# Designing a minibinder for a Pantoea hotdog domain protein

The target is an A-factor biosynthesis hotdog domain-containing protein from Pantoea.

Target sequence: MYRKPGEMLLMNKPDTPVVPATGRADFSRSSLPAHLHYLLTPRPGFSAGQHFVPEYPYMLDAALSVTARRGAVSLAPYHADSDKCALVIERQTLVKFDLPPLHDLVLSYIGLNTYFSEVRFYNRAGRIVAFRRLNASKKRHEVFCFAGMKPVSLVIETSQHSSILLDEMVWNQTVGTGAR

Starting binder: MKLTKEEMKELVEAVREGKRDYKEAAEILKAVLEAANPDFIFEEDEDGNFLLFLGGDDDEDALDAAEAYYELYKA

Predicted starting complex, target first:
Amino acid sequence: MYRKPGEMLLMNKPDTPVVPATGRADFSRSSLPAHLHYLLTPRPGFSAGQHFVPEYPYMLDAALSVTARRGAVSLAPYHADSDKCALVIERQTLVKFDLPPLHDLVLSYIGLNTYFSEVRFYNRAGRIVAFRRLNASKKRHEVFCFAGMKPVSLVIETSQHSSILLDEMVWNQTVGTGAR
Amino acid sequence: MKLTKEEMKELVEAVREGKRDYKEAAEILKAVLEAANPDFIFEEDEDGNFLLFLGGDDDEDALDAAEAYYELYKA
């Protein structure tokens, strides 16, 4: 059975790597795993949902984990009946995102208040590989991270004078067998 | 140009203490980073925001320089 077509067929057919090229998180209700829908239950007096439990990694998508490390993080619909939500990152908040190894990332967000926030990217060993300011602006702002970096996590940190509505994350995963 | 991790920490601390010019220290650390990682990209947009991109995440000298540059930026 050593050179039989059946051995080659099963063992060799999937030898081409299947790599997800693009991922997307839009924080919509329809994309949220059903067991996490309770996070959308509004807090009294707010349109925003329940605060994330500190230090708990929420798997909002198969490839995305979100952890509130400090401060307050929640989901809020854009309108009372909207499927589309934003991730609300309140003032003085540190939130971590765990992702597959990144080739690039686009963040779509609204910077609230009068000061900037910051994004930092970390490799698997926890070393910083990139960082950028996120503008305090009523307009959407997009951030790109490019080839040559292999970050597996990022944090967004707001100040006492800034907060973020994170609208969407779109990424492409690093392709290669060395990234196991 | 090459600095040790300790020399880079001393440079950043000197800026924090007001003993060294921020712009001078930034140019030194950029030169260290570029020498360690020629694929390094530093960009500034029109609002003064910047991106720092490093090629290869297993280059310890480049990672040490990137961390020092970040600490300087926060000083």

Every structure and every verdict on binding here is computed rather than measured in an experiment.

## Design 1: L52D

L52D comes out far behind the starting binder in the prediction. L52, on the binder's second strand, rests against target F131, and with aspartate there the complex cannot be modelled reliably. A carboxylate is probably costly to bury beside an aromatic ring. The starting binder remains the current lead.

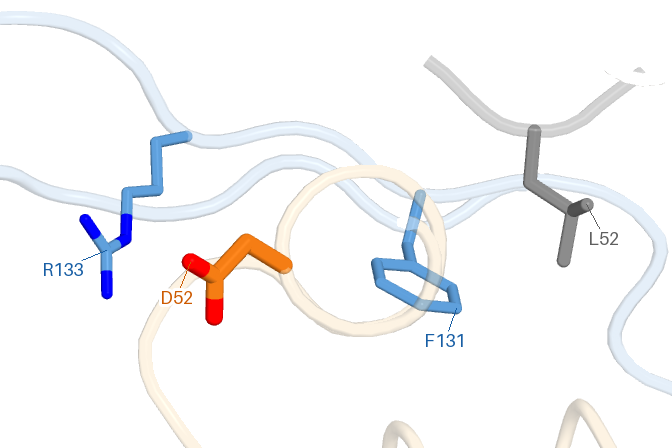
L52D laid onto the earlier pose, with the old side chain in gray, the new one in orange and target F131 and R133 in blue. These views use one predicted model apiece and draw its polar contacts as dashes; only those that persist from model to model count as bonds in the text.

## Design 2: L52D and Y73E

Together, L52D and Y73E fall behind in the prediction. Y73, in the binder's third helix, touches target F131 and R133 and hydrogen-bonds to the arginine. Two of F131's neighbours are now acidic, and the binder's placement is uncertain. The setback is smaller than with L52D alone, but there is no dependable structure to say why.

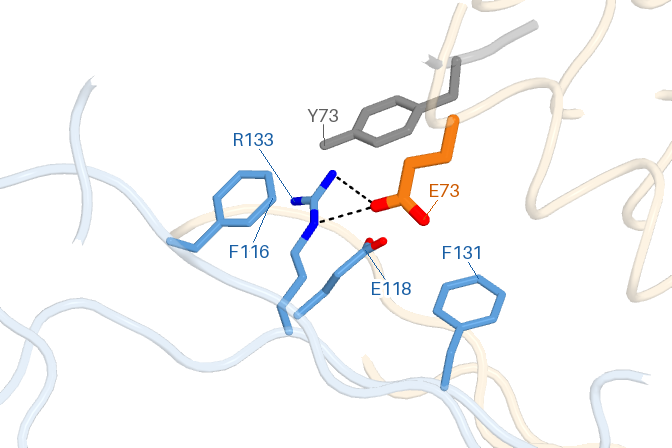
Y73E with target F116, E118, F131 and R133.

## Design 3: L63M and K74N

The prediction puts L63M with K74N behind the current lead. Binder L63, in the third helix, leans on R127 in a target loop, while K74, in the binder's tail, has no lasting partner. No clear binding mode emerges. Methionine may support the arginine less well than leucine, but either change could be responsible.

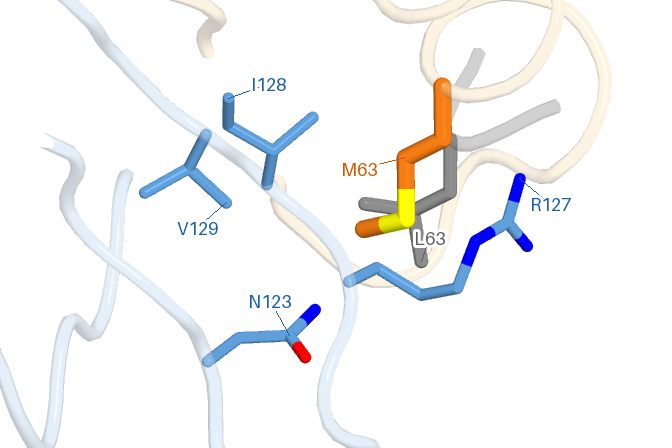
L63M with target N123, R127, I128 and V129.

## Design 4: F53P and L63W

F53P with L63W lands far behind in the prediction, without a trustworthy pose. From the second strand, binder F53 lies against target F144, C145, F146 and M149. Proline removes the aromatic ring and suits a strand poorly, while tryptophan could crowd target R127. Both are plausible causes, and this design cannot separate them.

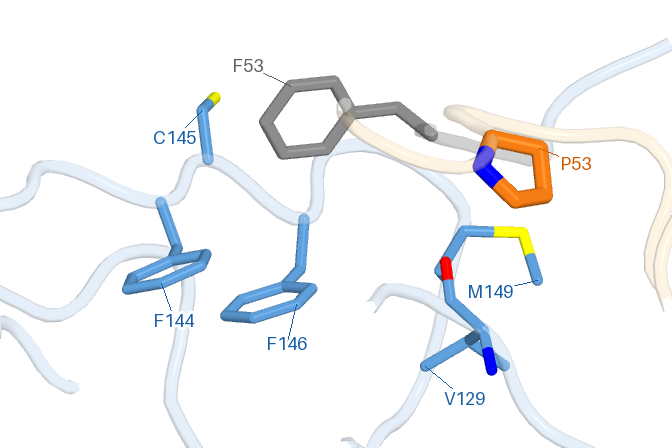
F53P with target V129, F144, C145, F146 and M149.

## Design 5: E60F

On its own, E60F drops far behind in the prediction. E60, in the binder's third helix, forms a salt bridge with target R127. Phenylalanine cannot supply that charge, and the binder no longer settles convincingly on the target, which suggests that the ion pair helps anchor the helix.

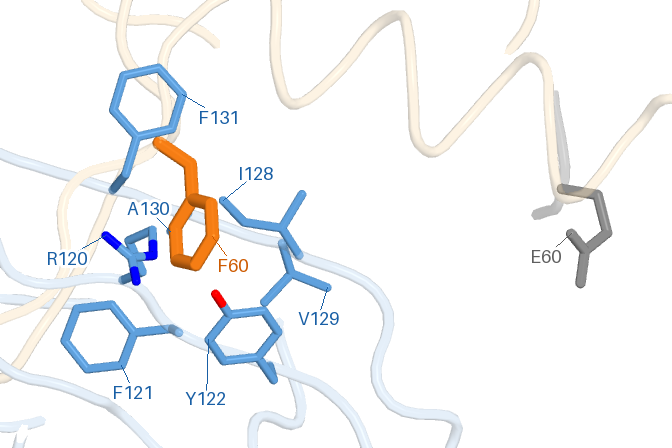
E60F laid onto the earlier pose, with target residues including R120, Y122, I128 and F131.

## Design 6: L51R and L63F

Pairing L51R with L63F leaves the design behind in the prediction. Binder L51, on the second strand, lies against target R132, so arginine here could bring like charges together. Phenylalanine at 63 also puts a rigid ring where leucine met target R127. The pose is unresolved, and neither change can be singled out.

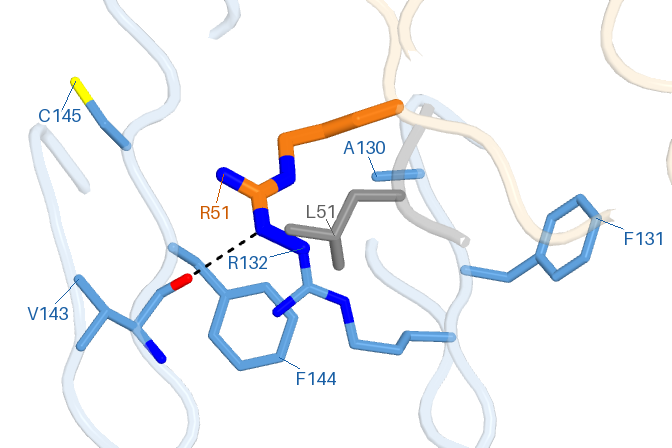
L51R with target residues including R132, V143 and F144.

## Design 7: E67L

With E67L, the binder comes out far behind in the prediction. E67, in the third helix, touches target R127 and I128 and forms a salt bridge with the arginine. Leucine offers a greasy surface but no charge, and no reliable complex results. As at binder position 60, R127 seems to need an acidic partner.

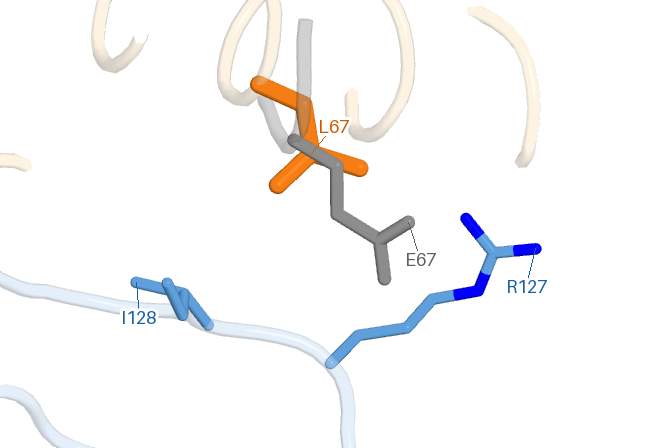
E67L with target R127 and I128.

## Design 8: K74L

K74L trails the current lead in the prediction. The lysine in the binder's tail has no persistent hold on the target, yet replacing it leaves the pose in doubt. The contacts do not explain this, though it raises the possibility that K74N contributed in design 3.

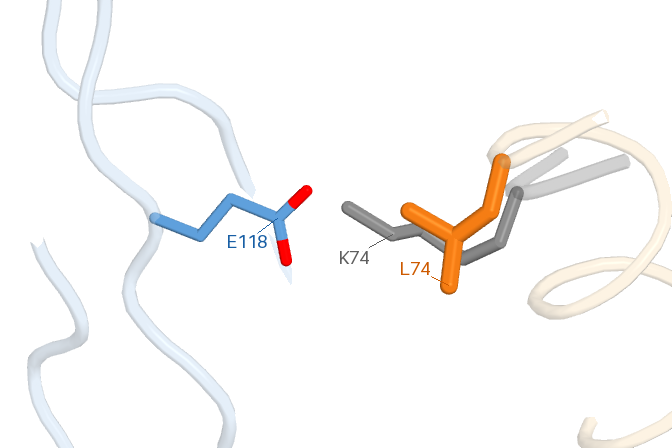
K74L with target E118.

## Design 9: F53I

F53I comes out ahead in the prediction and becomes the current lead. Where phenylalanine met target F144, C145, F146 and M149, isoleucine sits against A130 and F146. Nearby, binder F50 gains a backbone hydrogen bond with target R133, and binder L54 reaches target M149. Isoleucine favors strand geometry, so it may let the binder's strand lie more snugly along the target's, despite its smaller size.

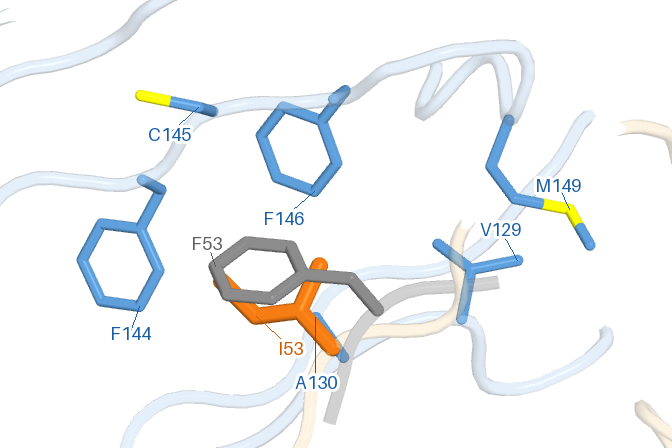
F53I with target V129, A130, F144, C145, F146 and M149.

## Design 10: I41T and A66M

Adding I41T and A66M moves the design ahead in the prediction, and both are carried forward. In the binder's third helix, A66 only grazes target I128 and F131, whereas methionine reaches I128, V129 and F131. On the first strand, I41T gives up a faint contact with target R3. Filling the hydrophobic space at 66 is the likelier explanation, although neither change is tested alone.

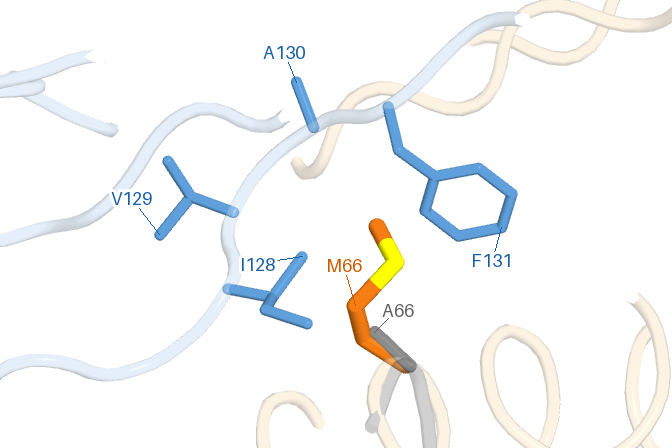
A66M with target I128, V129, A130 and F131.

## Design 11: L51Q

The prediction places L51Q ahead, making it the current lead. Like leucine, the binder's glutamine lies against target R132 and F144, but its amide also hydrogen-bonds to the backbone of target V143. The gain probably comes from adding that bond while keeping the packing and placing no positive charge near R132.

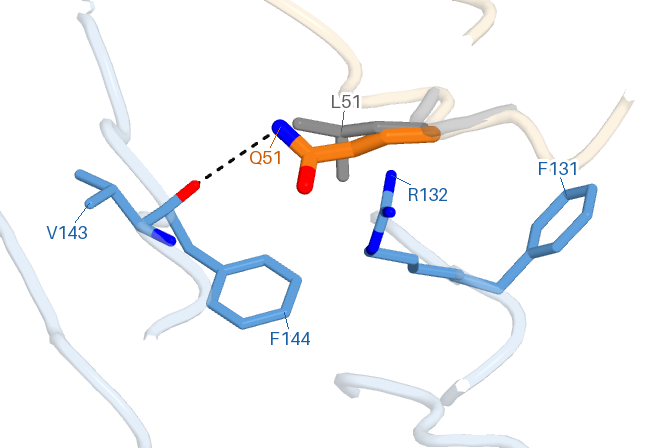
L51Q with target F131, R132, V143 and F144.

## Design 12: L52A

L52A comes out about level in the prediction, so the current lead keeps its leucine. Alanine preserves both the backbone hydrogen bond and the contact with target F131, and binder K74 picks up a salt bridge with target E118. Leucine's bulk appears dispensable here, suggesting that aspartate's earlier problem was its charge or its poor fit to a strand.

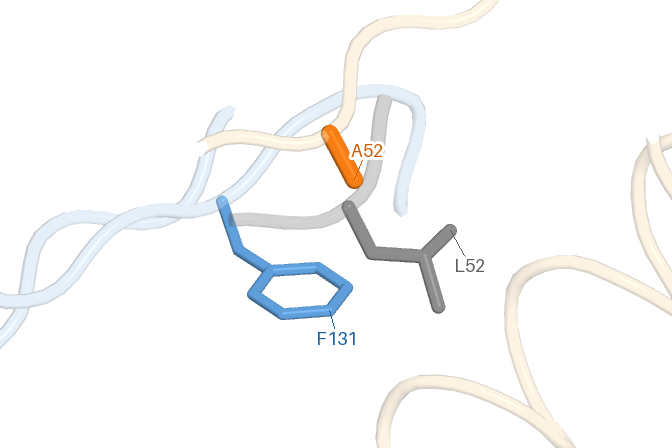
L52A with target F131.

## Design 13: N37D and Y73N

N37D and Y73N together pull ahead in the prediction and join the current lead. Binder N37, in a loop, brushes target M149, while aspartate has no stable contact. At 73, tyrosine's contact with target F131 gives way to a backbone hydrogen bond between the new asparagine and target R133.

Elsewhere, binder D57 settles against target N123 and M149, and binder E67 against target I128. Binder L54 and D58 leave M149, and binder G56 loses its backbone bond to target A147. With so much rearranged, neither change can take the credit.

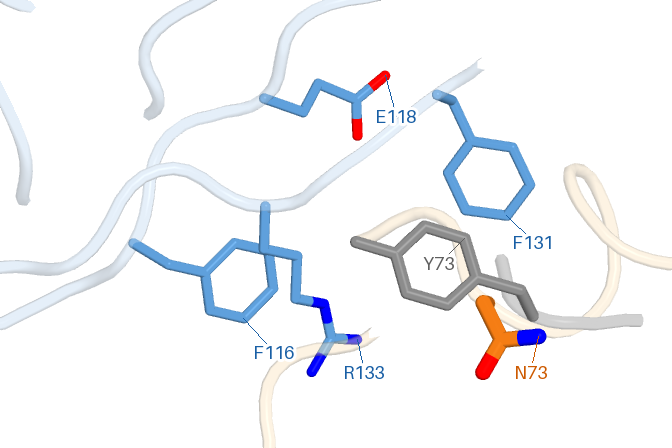
Y73N with target F116, E118, F131 and R133.

## Design 14: Q51I

Q51I slips behind the current lead in the prediction. The binder's isoleucine still touches target R132 and F144, but cannot make glutamine's hydrogen bond to the V143 backbone. This mirrors design 11 and strengthens the inference that the polar tip matters.

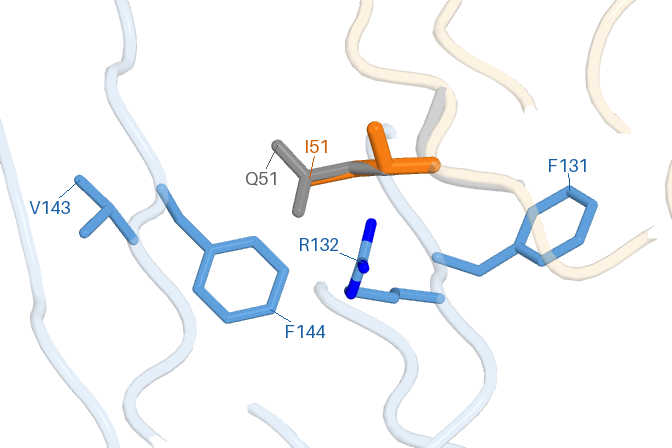
Q51I with target F131, R132, V143 and F144.

## Design 15: D21E and Q51I

Combined, D21E and Q51I come out far behind in the prediction. The pose shifts, leaving binder I51 against target V143 without the hydrogen bond. Binder D45 loses its salt bridge to target R132, and binder N49 loses target R133 and N135. Binder F50 gains contact with R132 and a backbone bond to V143, while binder K5 approaches the like-charged target R127.

The setback exceeds that of Q51I alone, implicating D21E in this combination. The contacts do not show how, since neither acid at that binder loop position holds the target.

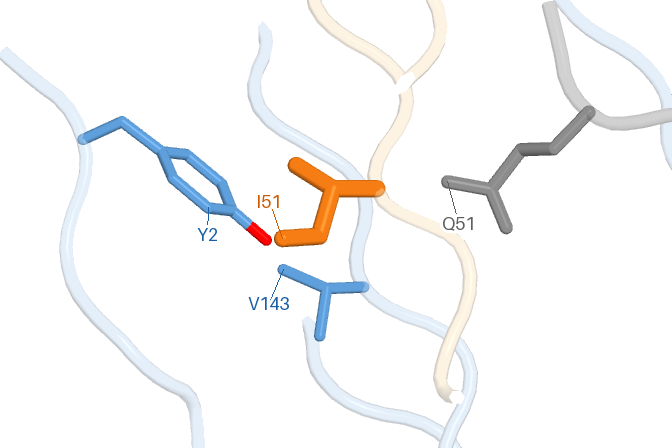
Q51I, with the old binder laid onto the new pose, beside target Y2 and V143.

## The final design

The best overall is design 13, carrying N37D, I41T, L51Q, F53I, A66M and Y73N. It comes out far ahead of the starting binder in the prediction, with a confidently modelled interface.

Final binder: MKLTKEEMKELVEAVREGKRDYKEAAEILKAVLEAADPDFTFEEDEDGNFQLILGGDDDEDALDAMEAYYELNKA

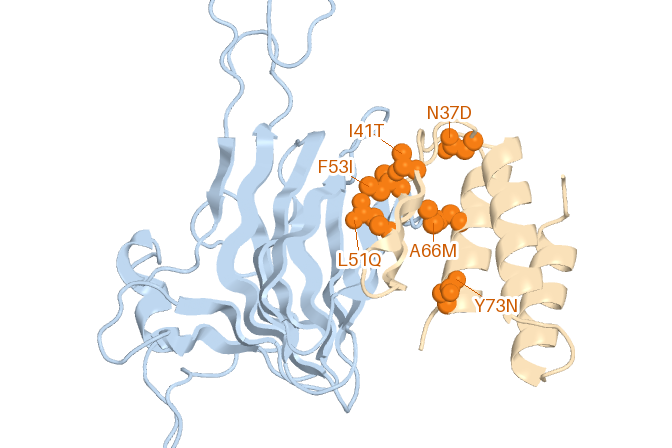
The whole final complex, with the target pale blue, the binder pale orange and the side chains that differ from the start as orange spheres.

## What this target wants

The predictions favor a binder strand paired with the target's, through backbone hydrogen bonds from binder L52 to F131 and binder L54 to V129. Along that strand, glutamine at 51 does better than leucine or isoleucine, position 52 accepts leucine or alanine, and isoleucine at 53 suits the patch formed by target A130, F144 and F146.

They also favor acids facing the target's basic residues. Binder E60, D64 and E67 surround target R127, with L63 resting alongside. Binder D45, E46 and D47 pair with target R140, with D45 also reaching R132 and D47 reaching K138, though these three are never varied.

The binder's third helix supplies hydrophobic cover, with M66 and Y70 over target I128 and F131, and Y69 against F131. Y70 also hydrogen-bonds to target E118 and R120.

The predictions argue against aspartate at binder position 52 and hydrophobic replacements for E60, E67, Q51 or K74. Proline at 53, arginine at 51, glutamate at 21 and substitutions at 63 also warrant caution, although each appears only alongside another change.